# Side-chain changes in a minibinder against a bacterial Roadblock/LAMTOR2 protein

The starting design was an 81-residue minibinder with a helix and three strands, for which modelling found no reliable placement on the target, a bacterial Roadblock/LAMTOR2 domain-containing protein. All structures and changes in binding described here were computed, not measured.

Target sequence: MLKHLLISNDGLMIASALPTGVDEDRVGAMSAALLSLGDRAGRELARGSIDRIMIQGEKGYVIMTSSGDEAVLTIMAKPNAKLGLIFLDIKRASEALAKLI

Starting binder: SDSDEEYSSFLFFQIIRAQLIAKELKKKNKGVKIAGILILPEIDPEDDGIVKLTTTVTVTNKKGNKLKKNLVSKKKLSSSQ

Predicted starting complex, target first:
């Protein structure tokens, strides 16, 4: 069964309803553009610098944040995801990396 | 739940690894402007105890060429059994 191939370390990727249309370069560009516009909107609306942008759709979430100075982190999540835990994971990971520098 | 906490820990580790890879790729490829990190979770419907995280780190150099590194990590989550 395909479960065994997923456990192997061969890098095989199982197609799902969402990933077949996912272009990593296009996702990165869209995320950066949304974060830039969101940052401007946050300043215009007196909310300061943004932490993240979240898109909520029928099939789940797309969470976008800046990671470090020059990286964009995009995480896809299912509708039943524990968003608070995801946000905490992102925050703690960023703090941990900052202390390593 | 226990499985939620295990998933959270697994995701945390993948975020850390992805950020370190992005930092390394940008360091080795001077002039990189933006690194993109995509983490795509999948769960096998016939084995709901296994979560697969496919992490793609993409950097674009000054010439417009794209460099990509993929990571696939799998974790069997505890069942309530």
């Amino acid at each position: 069964m395909l479960k065994h191939l997923l456990i192997s370390n061969d890098g095989l990727m199982i197609a799902s309803a969402l990933p077949t249309g996912v272009d990593e370069d296009r996702v990165g560009a869209m995320s950066a553009a949304l974060l830039s516009l969101g940052d401007r909107a946050g300043r215009e609306l007196a909310r300061g610098s943004i932490d993240r942008i979240m898109i909520q759709g029928e099939k789940g979430y797309v969470i976008m944040t800046s990671s470090g100075d020059e990286a964009v982190l995009t995480i896809m999540a299912k509708p039943n995801a524990k968003l608070g835990l995801i946000f905490l994971d992102i925050k703690r990971a960023s703090e941990a990396l900052a202390k390593l520098i | 739940s226990d499985s939620d906490e295990e998933y959270s820990s697994f995701l945390f580790f993948q975020i850390i690894r992805a950020q370190l890879i992005a930092k390394e790729l940008k360091k080795k490829n001077k002039g990189v402007k933006i690194a993109g990190i995509l983490i795509l979770p999948e769960i096998d419907p016939e084995d709901d105890g296994i979560v697969k995280l496919t992490t793609t780190v993409t950097v674009t150099n000054k010439k417009g060429n794209k460099l990509k590194k993929n990571l696939v990590s799998k974790k069997k989550l505890s069942s309530s059994q």

## 1. Leu40→Glu

Leu40, on the binder's first strand, had no assignable partners. With glutamate there, the design came out behind in the prediction and remained unplaced, so no contact could explain the loss.

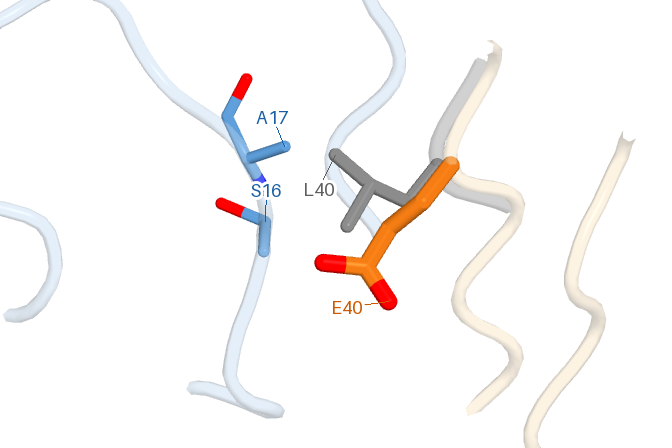
Leu40→Glu near target Ser16 and Ala17, with the old side chain gray, the new one orange and target residues blue. In every panel, a dashed line is a polar contact in that particular model; the text goes by what most predictions agree on, which may be fewer bonds.

## 2. Leu11→Ala

Leu11, in the binder's helix, likewise lacked defined contacts. Shortening it was expected to hurt. No dependable pose emerged, although lost hydrophobic surface was a possible cause.

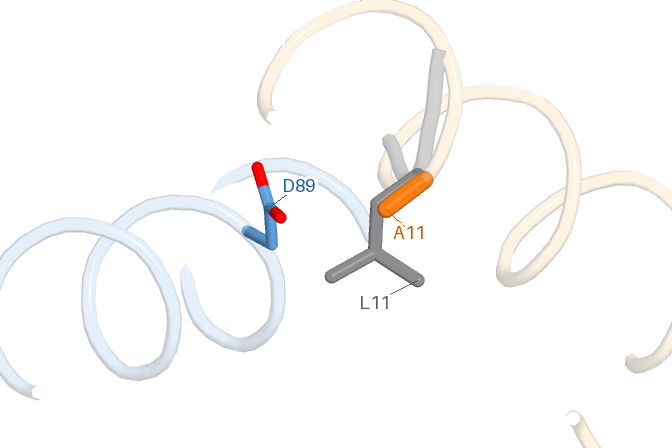
Leu11→Ala near target Asp89, with the old binder laid onto the new pose.

## 3. Ile50→Leu

This step exchanged isomers on the binder's second strand, where Ile50 had no known partner. The two designs were about level by the score. Placement stayed uncertain, and the starting design remained the running best.

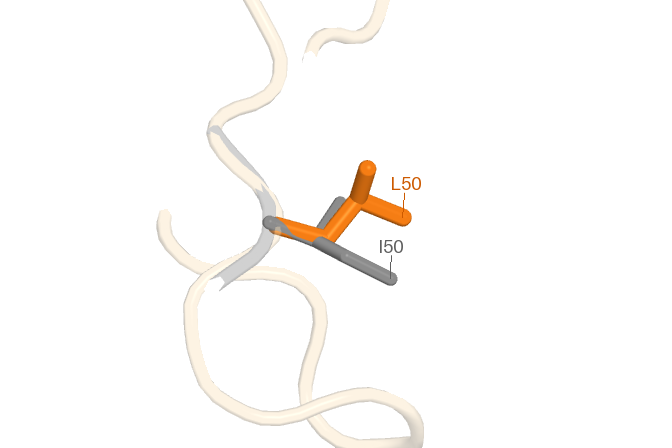
Ile50→Leu, with no target residue close enough to be drawn.

## 4. Leu40→Ile

Binder Leu40, still without defined partners, was replaced by its β-branched isomer. The variant came out ahead in the prediction and became the running best. It had a credible pose, with Ile40 against target Pro19, Val22 and Met76. Isoleucine's preference for strands may have steadied this segment in this particular background.

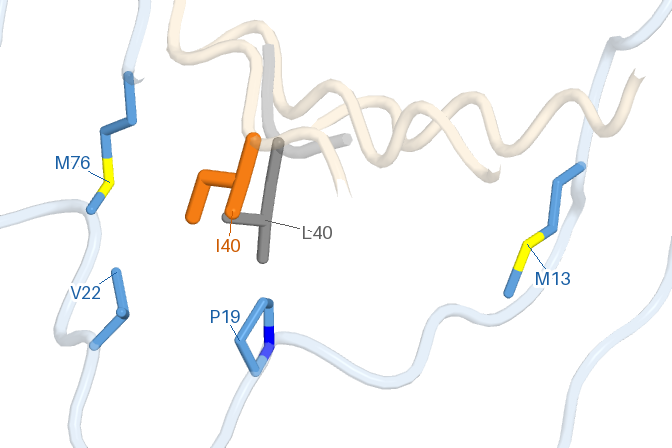
Leu40→Ile with target Met13, Pro19, Val22 and Met76.

## 5. Ile21→Tyr + Lys74→Asp

Neither Ile21 in the binder's helix nor Lys74 on its third strand touched the target consistently. The pair proved inferior by the score. The pose shifted, but the new residues also lacked steady contacts, leaving the loss unexplained.

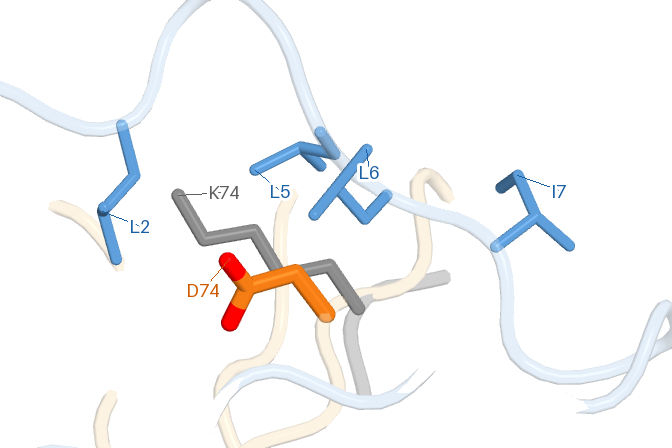
Lys74→Asp with target Leu2, Leu5, Leu6 and Ile7.

## 6. Ala35→Lys

Ala35, on the binder's first strand, made backbone hydrogen bonds to target Glu70 and Val72 and lay against Ala71. Lysine was expected to hurt greatly. The complex lost its defined pose, perhaps because a long, charged side chain fitted poorly where the backbones met.

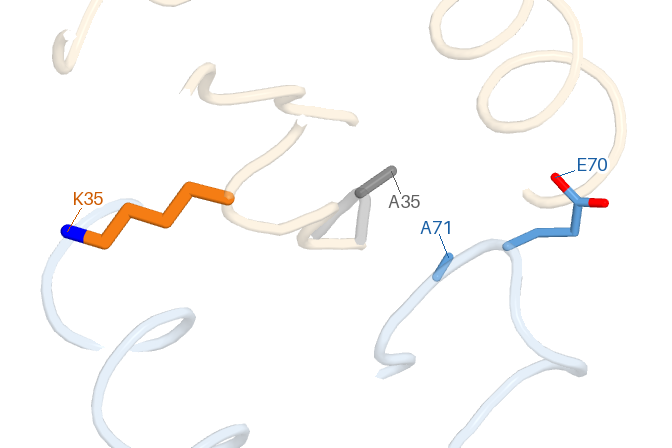
Ala35→Lys, laid onto the earlier pose, with target Glu70 and Ala71.

## 7. Leu38→Tyr

Further along that strand, binder Leu38 rested against target Glu24, Val27 and Thr74. The tyrosine variant fell far behind in the prediction and could not be placed reliably. Its long phenolic side chain may have been too large for the space between the target's helix and strand.

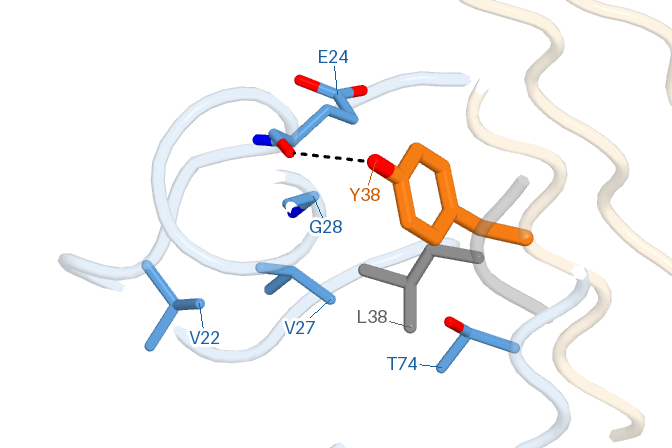
Leu38→Tyr with target Val22, Glu24, Val27, Gly28 and Thr74.

## 8. Ile40→Leu + Leu71→Ala

Binder Ile40 touched target Pro19, Val22 and Met76, whereas Leu71, on the binder's third strand, had no lasting contact. The combination was far inferior by the score, and the pose became uncertain. Undoing step 4 plausibly contributed, but the share owed to Ala71 in the binder was unknown.

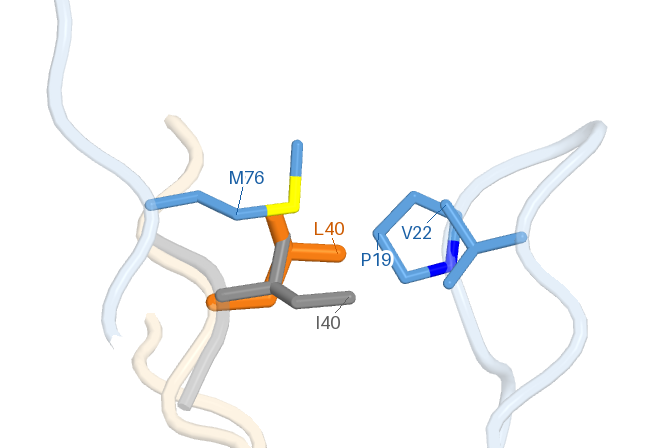
Ile40→Leu, laid onto the earlier pose, with target Pro19, Val22 and Met76.

## 9. Pro41→Ala

Pro41, on the binder's first strand, lay against target Met76. A large predicted loss followed its replacement by alanine, and no reliable pose remained. Alanine may have offered too little bulk and too little restraint on the backbone.

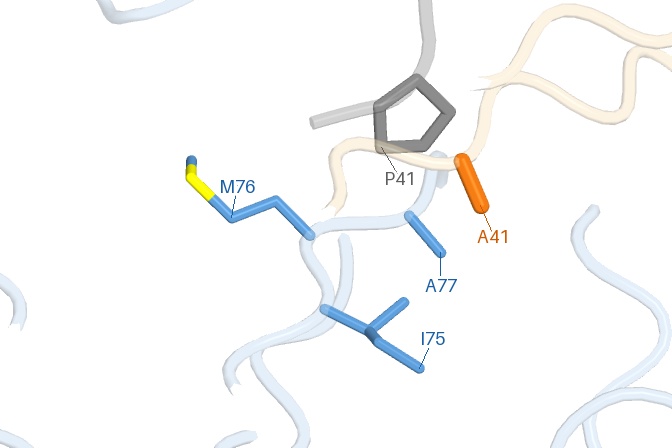
Pro41→Ala with target Ile75, Met76 and Ala77.

## 10. Asp4→Gln + Ile39→Leu

Asp4 in the binder's helix touched target Lys82. Ile39, on its first strand, met target Leu73 and Ile75 and formed backbone hydrogen bonds with Thr74 and Met76. Together the changes were expected to hurt, and they left the binder unplaced. Removing a negative charge near lysine or a strand-favoring side chain could each have been responsible.

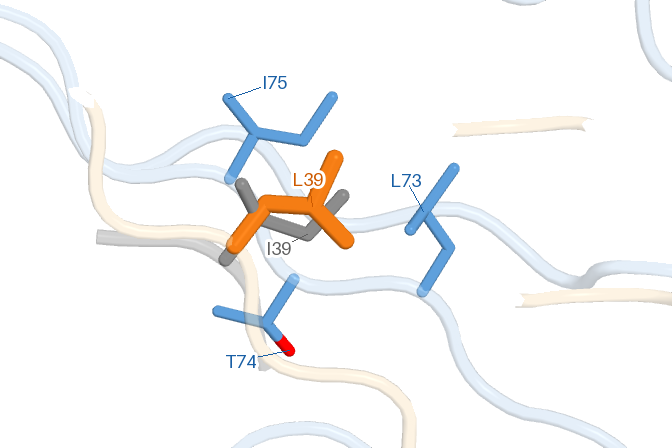
Ile39→Leu with target Leu73, Thr74 and Ile75.

## 11. Ala35→Arg + Leu71→Ser

This step altered binder Ala35, which adjoined target Glu70, Ala71 and Val72, and binder Leu71, which had no steady partner. The design came out far behind in the prediction, without a trustworthy pose. Arginine may have been as awkward as lysine at position 35, though the serine could also have disturbed the binder's fold.

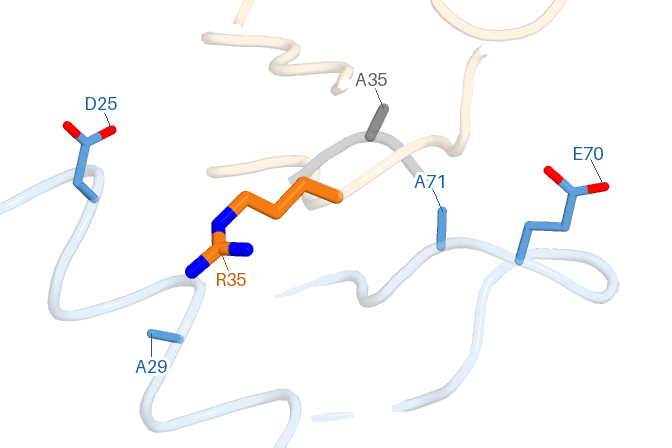
Ala35→Arg with target Asp25, Ala29, Glu70 and Ala71.

## 12. Lys68→Tyr

Lys68, on the binder's third strand, formed salt bridges with target Glu24 and Asp25. Tyrosine made little difference by the score and was not retained. It lay against both acids and hydrogen-bonded to Asp25, apparently compensating for the lost charge pairs. Elsewhere, binder Leu38 reached target Met76, while binder Lys26 lost its salt bridge to target Glu70.

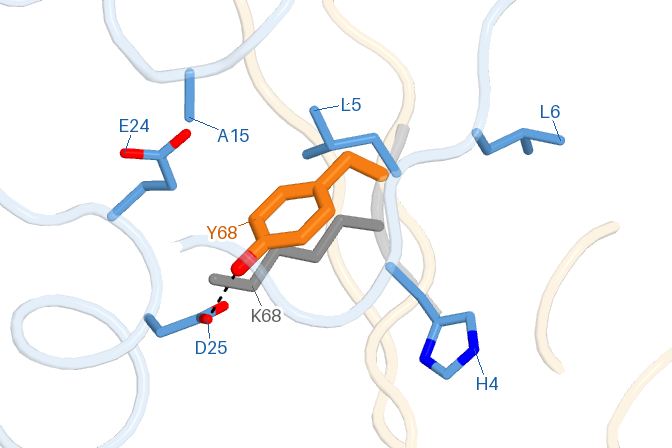
Lys68→Tyr with target His4, Leu5, Leu6, Ala15, Glu24 and Asp25.

## 13. Gln19→Ile + Pro41→Ile

In the binder's helix, Gln19 hydrogen-bonded to target Ser67 and touched Leu97, while Pro41 still rested on target Met76. The double change came out far ahead in the prediction and became the running best.

Ile19 nestled against target Leu97, Leu100 and Ile101, a greasy patch suited to a nonpolar side chain. Ile41 made backbone hydrogen bonds with target Thr74 and Met76. Unlike proline, isoleucine has an amide hydrogen to donate, and unlike alanine it strongly favors strands. The pose also shifted: binder Asp4 and Tyr7 gained contact with target Leu85, while binder Ile15 left target Ile75 and Ile90. Either change, or both, could have produced the gain.

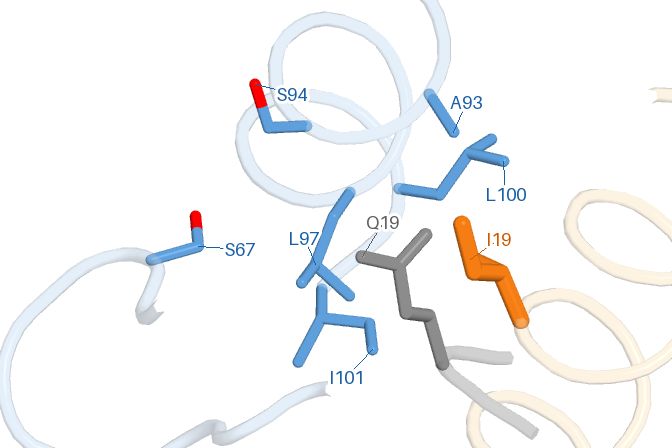
Gln19→Ile with target Ser67, Ala93, Ser94, Leu97, Leu100 and Ile101.

## 14. Lys23→Leu

Lys23, one turn along the binder's helix, only grazed target Leu100. Leucine was expected neither to help nor to hurt, and was not kept. It settled against Leu100, but binder Leu20 lost that partner and Ile19 lost target Ile101, suggesting that packing was merely redistributed.

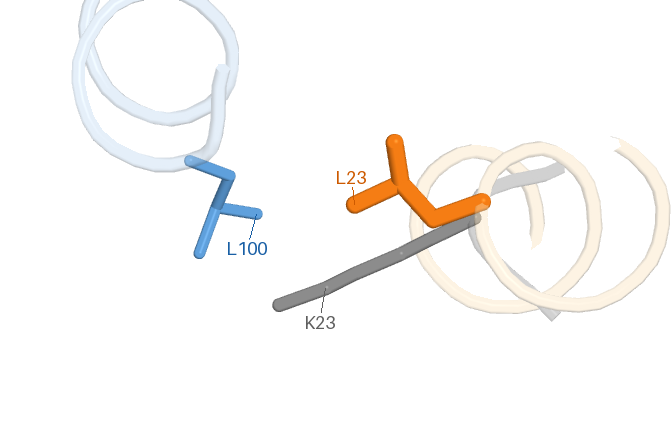
Lys23→Leu with target Leu100.

## 15. Glu42→Leu

Glu42, on the binder's first strand, lay against target Met76. The leucine variant was superior by the score and was carried forward. Leu42 touched both Met76 and Pro19, nonpolar target residues that probably suited it better than a carboxylate. Binder Thr56 also gained a hydrogen bond to target Glu24, although Ile19 lost contact with target Ile101.

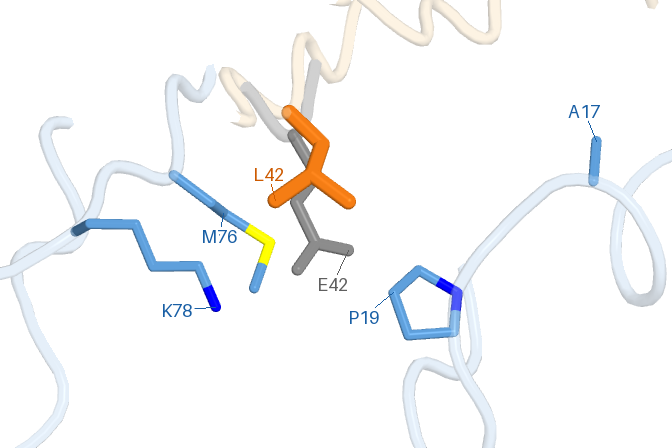
Glu42→Leu with target Ala17, Pro19, Met76 and Lys78.

## 16. Leu38→His + Ile40→Leu

By this point, on the binder's first strand, Leu38 touched target Gly28 and Val72, and Ile40 touched target Glu24 and Val27. The pair was expected to help and became the running best.

His38 kept its predecessor's partners, added target Val27 and Thr74, and hydrogen-bonded to Thr74. Its ring, smaller than tyrosine's, may have fitted more easily. Leu40 added target Leu18, Thr74 and Met76, while binder Leu42 traded target Pro19 for Ile14, Ala17 and Leu18. The hydrogen bond from binder Thr56 disappeared, as did a salt bridge between binder Lys66 and target Asp25. Neither change was isolated here, but the contrast with steps 4 and 8 suggested that the preference at position 40 depended on its neighbors and the pose.

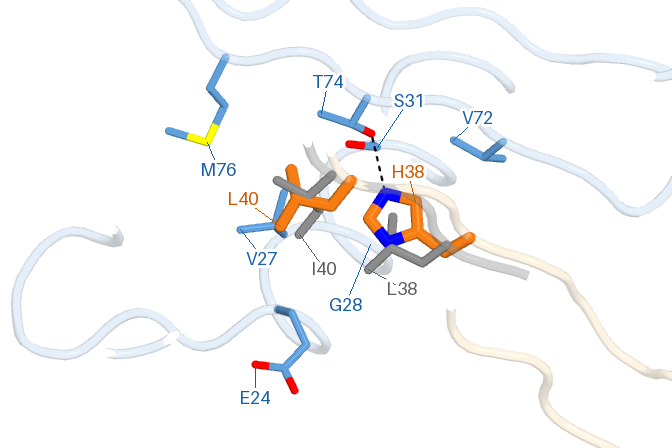
Leu38→His + Ile40→Leu with target Glu24, Val27, Gly28, Ser31, Val72, Thr74 and Met76.

## The final design and what the target favors

The design from step 16 was the overall best, far ahead of the start in the prediction and with a confidently modelled interface. It carried Gln19→Ile + Leu38→His + Pro41→Ile + Glu42→Leu, with position 40 back at leucine.

Final binder: SDSDEEYSSFLFFQIIRAILIAKELKKKNKGVKIAGIHILILIDPEDDGIVKLTTTVTVTNKKGNKLKKNLVSKKKLSSSQ

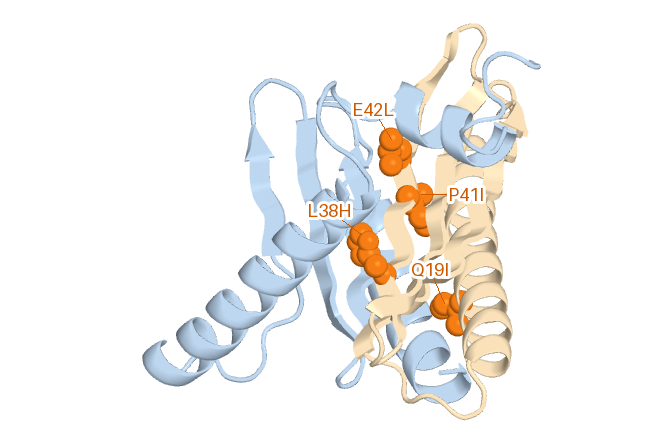
The final complex, with the target pale blue, the binder pale orange and side chains that differ from the start as orange spheres.

The predictions favored a binder that paired with the target's strand from Ala71 to Met76. Binder isoleucines 37, 39, 41 and 43 supplied the backbone hydrogen bonds and covered target Ala71, Leu73, Ile75 and Ile86. Between them, the preferred design had a compact hydrogen-bonding ring at 38 and leucines at 40 and 42, facing the target's Ile14, Leu18, Val27 and Met76.

The binder's helix provided a second nonpolar surface, with Leu11, Phe12, Ile15, Ile19 and Leu20 along the target's helix from Ile86 to Leu100. Polar contacts lined the edges, where binder Asp4, Ser8 and Asp44 met target Lys82, Asp89 and Lys78, respectively. Lysine and tyrosine at binder position 68 served about equally beside target Glu24 and Asp25.

In the backgrounds tested, the predictions disfavored long basic residues at binder position 35, tyrosine at 38, glutamate at 40 or 42, and alanine at 11 or 41. Nonpolar bulk appeared most useful where it added packing without displacing a neighbor's.